The binder covered a mostly helical patch on an SCP2 domain-containing protein from Mycobacteriales. This surface mixed methionine, leucine and threonine side chains with several lysines, and was bordered by a short stretch of strand. All structures and outcomes described here were computed, and none was measured.

Target sequence: MLAFTDPTDLRKFVGGIFEKAYLDEKLGPKLTATGAVLLVSCHDPVCEVVLDMPNNKVYSSVAEGGVTPNATLRMSSEDANKFWQGKLNMTMALTKGTVKAEGQIMKVLKLVPSTKFLFPIYIQDLKDAGREDLIA

Starting binder, a 65-residue minibinder: EDFEEQLDRFDDKQIKRIDKVAKKNKAESLAEALKAFIKEVKKSGDEDEEDLELVEELYDFIDDI

Folding the sequences together gives this model.
């Protein structure tokens, strides 16, 4: 069972890896250039994180950020965790609709390959937090 | 991977156009976005043959995967 056990896990780990992505010299500018304010909305448990790419910010909710998302991804928390460990084919999921997307679908799809180098870092973040229970 | 090669055939202008049509039609997947684009372009008579051909090829490709 690789679902997050607490709604705050999403902001902590997925939000956390994006904070590192913003600092990467190659990926950071690509994210900013998208102009995306991306809502990641998960179920099981219900939780969300907002990725404000133009401002390189992460919010725990739309309300906290005071922003209007222009792109949304909807998936299970298990799938979100699996993606960041390289265990979910996000390209296929977005293509067939097992992960639901609204807004910048093509732009999100083209970014997915650029995130692969972060997968070992995300796994290490889980280890550093004592969350081996979430590691695939 | 062949899928990444298919996506690389689209430039930024074409991507923006596809995503704009997808947003207008509330598509929730790539398959839905491409289907909506094909339908809207054929119906409106706004025919950029190169864009339509590329989208139709990608749509056919995703049926194979």
């Amino acid at each position: 069972m690789l679902a997050f056990t607490d709604p705050t896990d999403l902001r902590k780990f997925v939000g956390g890896i994006f904070e590192k992505a913003y600092l990467d010299e190659k990926l950071g500018p690509k994210l900013t250039a998208t102009g995306a304010v991306l809502l990641v909305s998960c179920h099981d448990p219900v939780c969300e994180v907002v990725l404000d790419m133009p401002n390189n910010k992460v919010y725990s909710s739309v309300a906290e950020g005071g922003v209007t998302p222009n792109a949304t991804l909807r998936m299970s928390s298990e799938d979100a965790n699996k993606f960041w460990q390289g265990k979910l084919n996000m390209t296929m999921a977005l293509t067939k609709g097992t992960v639901k997307a609204e807004g910048q679908i093509m732009k999100v799809l083209k970014l997915v390959p650029s995130t692969k180098f972060l997968f070992p870092i995300y796994i290490q973040d889980l280890k550093d937090a004592g969350r081996e229970d979430l590691i695939a | 991977e062949d899928f990444e090669e298919q996506l690389d055939r689209f430039d930024d202008k074409q991507i923006k156009r596809i995503d704009k049509v997808a947003k207008k039609n509330k598509a929730e997947s790539l398959a839905e976005a491409l289907k909506a684009f094909i339908k809207e372009v054929k119906k409106s008579g706004d025919e950029d043959e190169e864009d339509l051909e590329l989208v139709e090829e990608l749509y056919d490709f995703i049926d194979d995967i």

In the starting model, the binder's first helix laid F3 against target T91, and L7 against target M106, L109 and K110. Binder F10, I15 and I18 also gathered around M106, while D19 hydrogen-bonded to the target backbone from I105 to K107. Further along, binder E28, L30 and A31 made backbone hydrogen bonds with target A101, L94 and T95, respectively. This design served as the initial running best.

With A31S, in the binder's third helix, predicted binding came out about equal to the running best. Serine kept the backbone hydrogen bond with target T95 and added a side-chain bond to that residue's backbone. Such a bond may do little more than replace one to water, and the replacement was not kept.

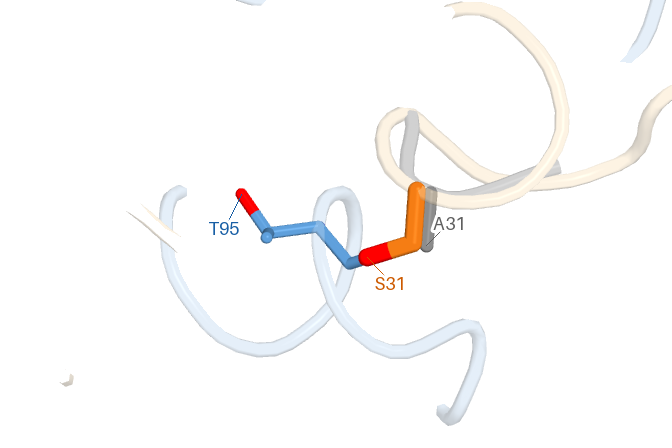
A31S beside target T95, with the old side chain in gray, the new one in orange and target residues in blue. Here and below, any dashes link polar atoms that lie close in one sampled model; only those that persist from model to model count as bonds in the text.

The A31E variant gained predicted affinity. Glutamate preserved the backbone bond with target T95 and reached K96 to form a salt bridge, while binder F3 picked up packing on target L109. An acid suited this lysine-bearing edge, although the gain could not be assigned to the bridge alone. A31E became the running best.

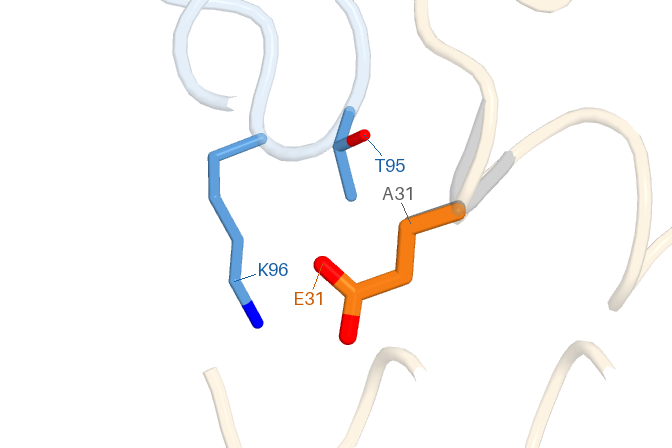
A31E with target T95 and K96.

After F10W, in the loop between the binder's first two helices, the modelled interface was far less stable. Phenylalanine had rested against target M106, but the tryptophan variant could not be placed on the target with any confidence. The larger ring may not have fitted the space within the loop.

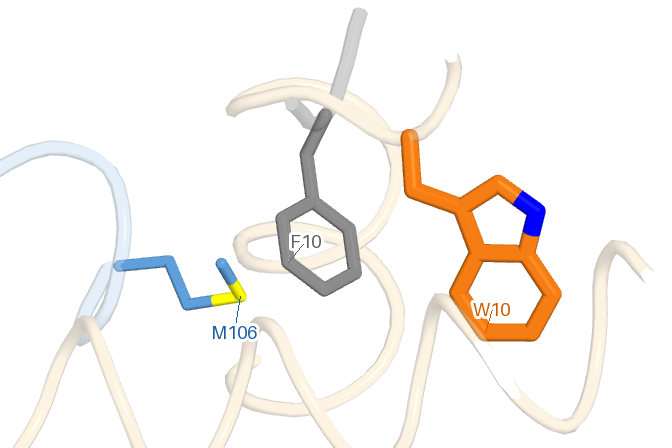
F10W laid onto the earlier design's pose, near target M106.

F10E left the binder's predicted hold far looser than that of the running best. Again no reliable arrangement of the complex emerged. A carboxylate was presumably a poor substitute for a ring lying against methionine, even with target K110 nearby.

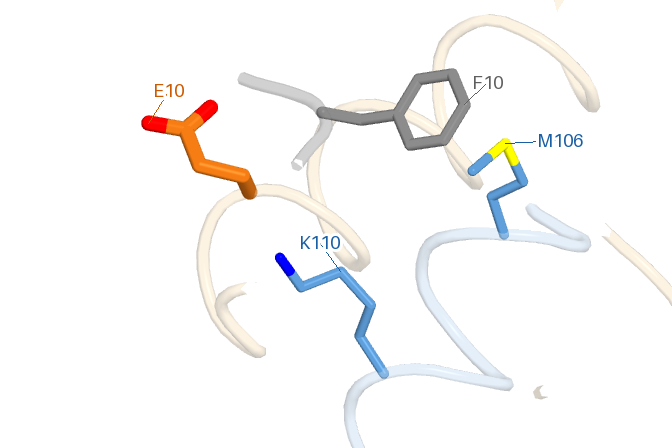
F10E laid onto the earlier design's pose, with target M106 and K110.

Set against the running best, the E31N variant was indistinguishable in computed binding. Asparagine retained the backbone bond with target T95 and gave up the salt bridge to K96, which suggested that the bridge itself was worth little. Glutamate stayed in place.

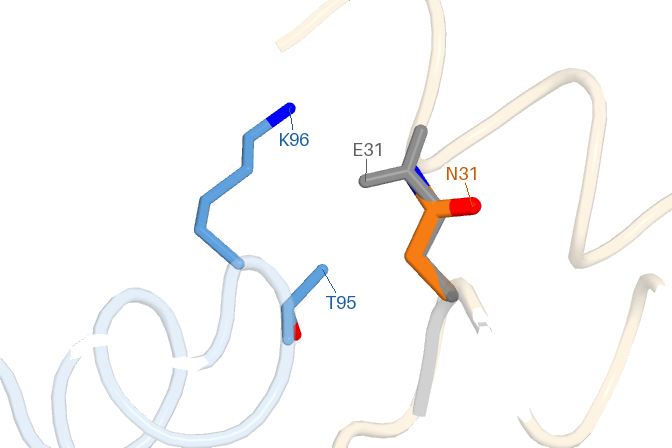
E31N with target T95 and K96.

E1I, at the binder's N-terminus, made no real difference to predicted binding. Neither residue touched the target consistently. The salt bridge from binder E31 to target K96 disappeared in this model, another sign that it was dispensable.

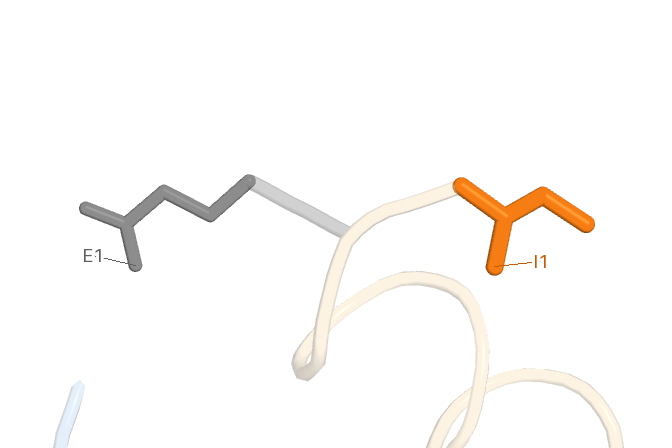
E1I, with the old binder laid onto the new pose and no target residue close enough to draw.

With E1A, expected binding also came out level with the running best. Alanine made no lasting contact either, so this end of the chain seemed indifferent to charge and size. Neither terminal replacement was carried forward.

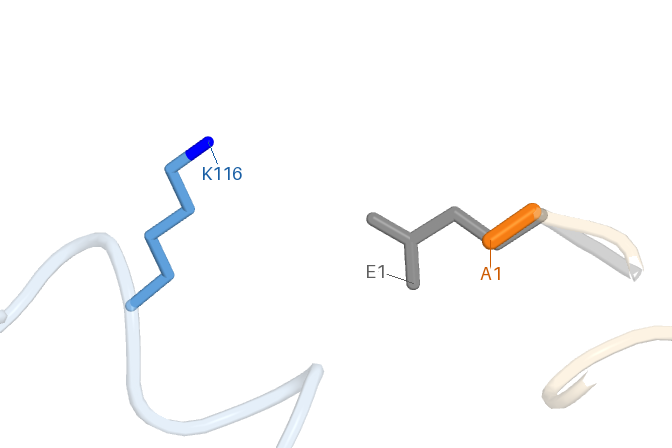
E1A with target K116.

The I15A variant, altered in the binder's second helix, suffered a large loss of predicted affinity. Isoleucine had packed against target M106 and K110, and with alanine the binder had no trustworthy placement. A methyl group was probably too short to cover the methionine and the aliphatic part of the lysine.

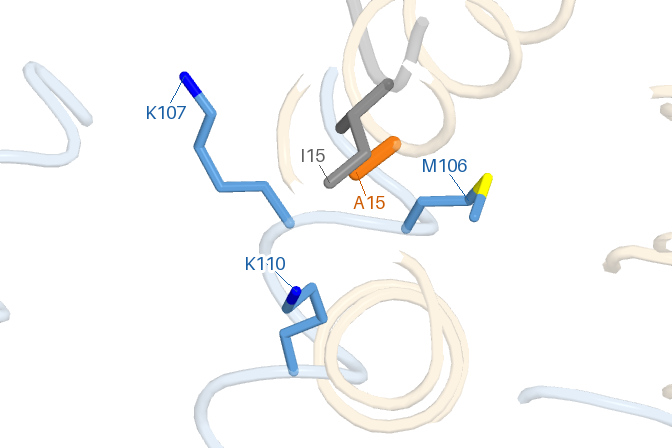
I15A laid onto the earlier design's pose, with target M106, K107 and K110.

After I62V, in the binder's fourth helix, the modelled interface was about as stable as before. Valine still packed on target T95, although a backbone hydrogen bond to K96 was lost. The smaller branched side chain apparently sufficed here, but offered no reason to replace isoleucine.

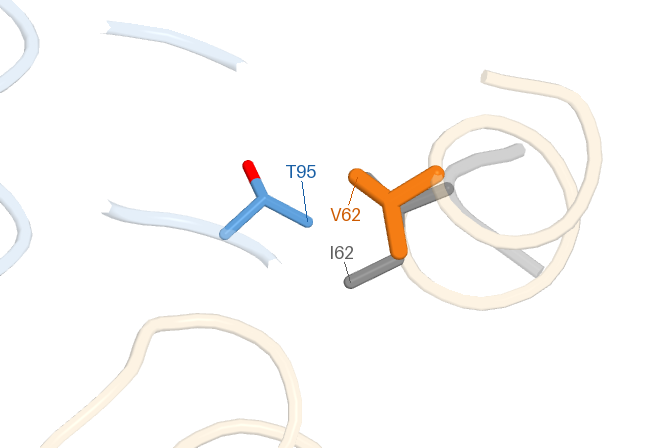
I62V with target T95.

L58Y, in the same helix, loosened the predicted hold greatly. Leucine had only grazed target M106, and tyrosine made no consistent target contact. The changes appeared in the binder's first helix: F3 traded target L109 for M92, L7 lost K110, and E4 gained a salt bridge to K116. The bulky ring may have disturbed the binder's own packing and shifted that helix.

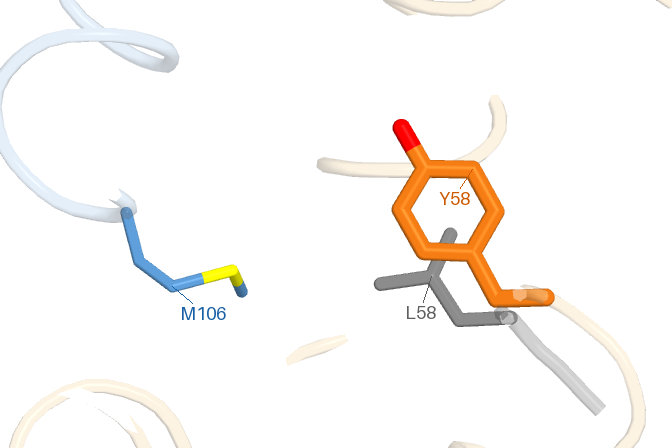
L58Y with target M106.

The F3R variant was far inferior to the running best in computed binding. Phenylalanine had lain on target T91 and L109. Arginine kept T91 and reached M92 and T95, but left L109, while binder L7 lost both L109 and K110. A flexible, charged side chain seemed unable to seat the first helix on this largely nonpolar patch as the ring had.

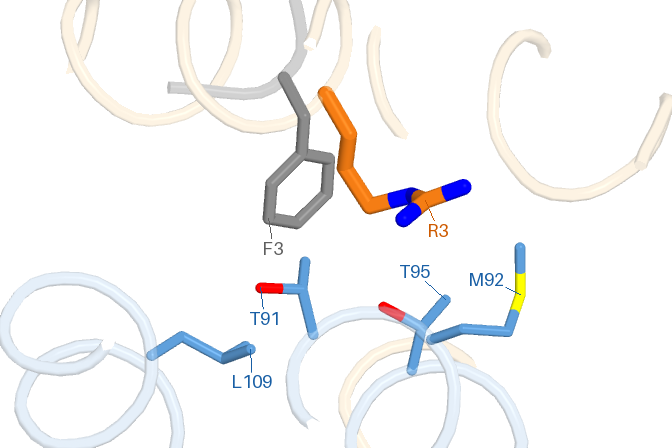
F3R with target T91, M92, T95 and L109.

F10I made predicted binding much weaker. Isoleucine lost the packing on target M106 and only brushed K110. Binder E4 gained a salt bridge to target K116, but E28 lost its bridge to R74, and L30 and E31 lost contacts with T95. With tryptophan, glutamate and isoleucine all faring badly, the position appeared to need the particular shape of phenylalanine, perhaps to organize the binder around it.

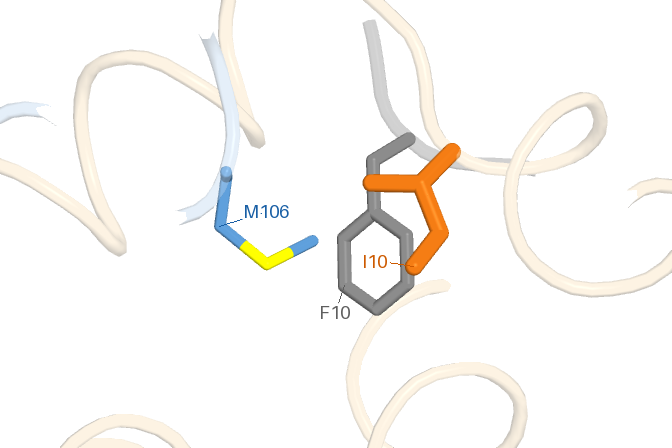
F10I with target M106.

With L30G, in the binder's third helix, predicted binding came out far stronger than for the running best. Leucine had packed on target T95, M106 and L109, whereas glycine kept only the backbone hydrogen bond with L94. Binder E4 gained packing and a hydrogen bond at target T91, and F10 gained a backbone bond to K110. Meanwhile binder F3 lost target L109, F10 lost M106, and E28 lost K100.

Those contacts did not readily explain so large a gain. One possibility was that leucine had propped the partners apart, and its removal let the binder settle more comfortably. The result also implied that the value of F10 went beyond touching M106. L30G joined A31E in the running best.

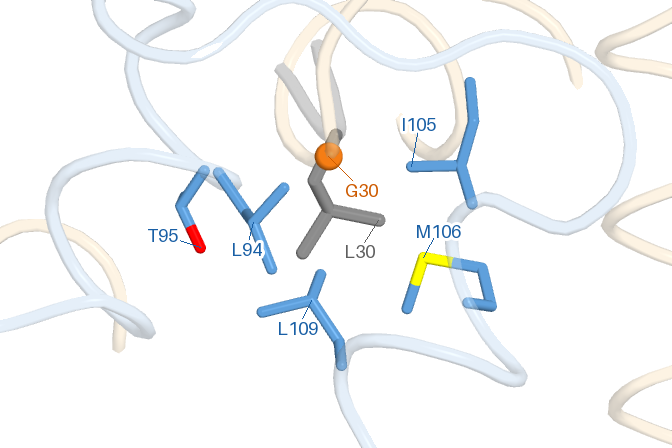
L30G with target L94, T95, I105, M106 and L109.

The K23I variant, changed in the binder's second helix, lost predicted affinity. Lysine had made no stable target contact, while isoleucine packed on target G103. Binder F3, E4 and I62 also found new partners, but E4 lost its packing on target T91, L7 on M106, and D19 on I105. The added contact at the rim may have come at the expense of the fit at the centre, and lysine was retained.

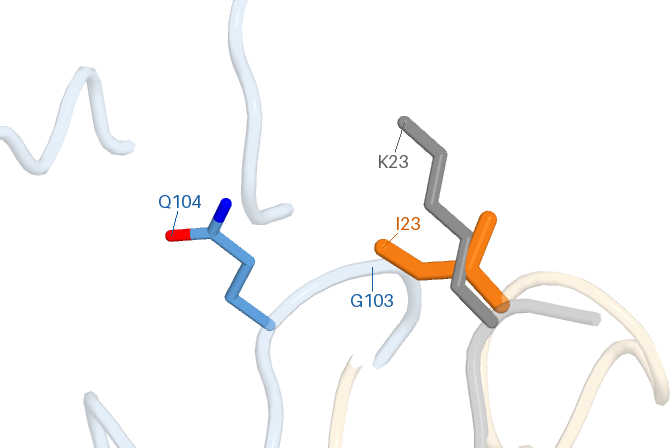
K23I with target G103 and Q104.

After E28T, in the loop before the binder's third helix, the modelled interface was about as stable as before. Threonine kept the backbone bond with target A101 and removed a negative charge from beside E102. That repulsion was probably mild, and the running best stood unchanged.

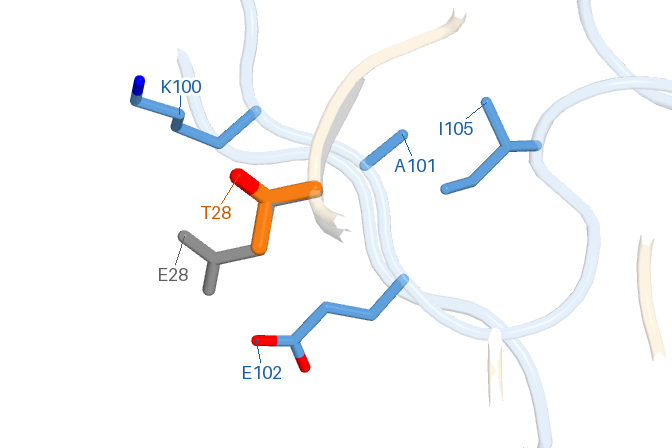
E28T with target K100, A101, E102 and I105.

D19M left the predicted hold far looser. Aspartate, in the binder's second helix, had packed against target Q104, I105 and M106 and hydrogen-bonded to the backbone of I105, M106 and K107. With methionine, no dependable model of the complex was obtained. Those target residues begin a helix, where exposed amide groups welcome a carboxylate, and methionine could not plausibly provide the same cap.

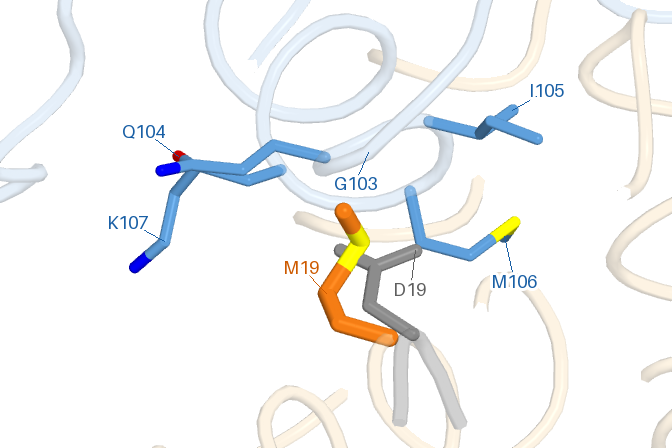
D19M laid onto the earlier design's pose, with target G103, Q104, I105, M106 and K107.

Compared with the running best, the L7I variant was inferior in computed binding. Isoleucine, in the binder's first helix, still touched target M106 and K110 but no longer reached L109. Binder I62 gained a backbone bond to target K96, while D19 lost its packing on I105 and I65 lost T91 and T95. Branching closer to the backbone probably fitted this site less well than leucine did.

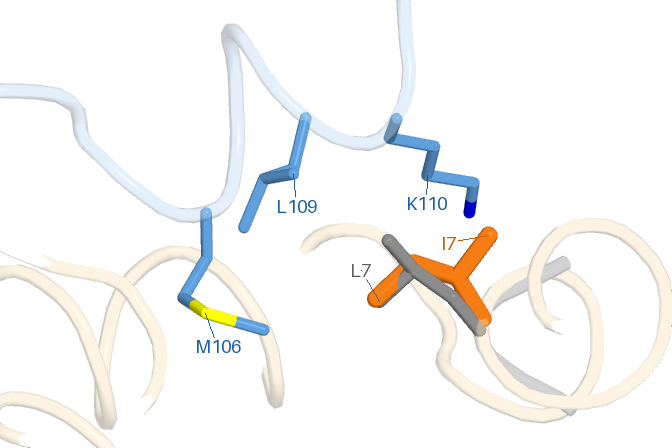
L7I with target M106, L109 and K110.

The best design overall therefore carried A31E and L30G. Its interface was modelled with confidence, and its predicted binding was far better than that of the starting design.

Final binder: EDFEEQLDRFDDKQIKRIDKVAKKNKAESGEEALKAFIKEVKKSGDEDEEDLELVEELYDFIDDI

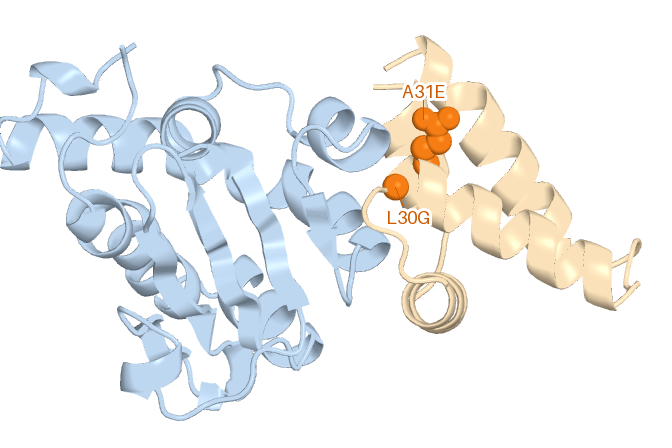
The final complex, with the target in pale blue, the binder in pale orange and the side chains that differ from the start as orange spheres.

Taken together, the predictions favored a close nonpolar fit around target M106, L109 and K110, with leucine at binder position 7 and isoleucine at 15. In the final model, binder I18, A33 and L34 completed the cover over M106. They favored aspartate at 19 to cap the target helix, phenylalanine at 3 against target T91, and phenylalanine at 10 over every alternative tried. Beside target L94 and T95, they preferred glycine to leucine at binder position 30, and glutamate to alanine at 31, with asparagine doing about as well as glutamate.

Binder positions 1, 28 and 62 tolerated the replacements tried, and individual peripheral salt bridges seemed to matter little. The predictions argued against putting charge at 3 or 10, shortening 15, losing the carboxylate at 19, or introducing tyrosine at 58 or isoleucine at 7 or 23. On this surface, they appeared to reward a well-seated binder more than added contacts.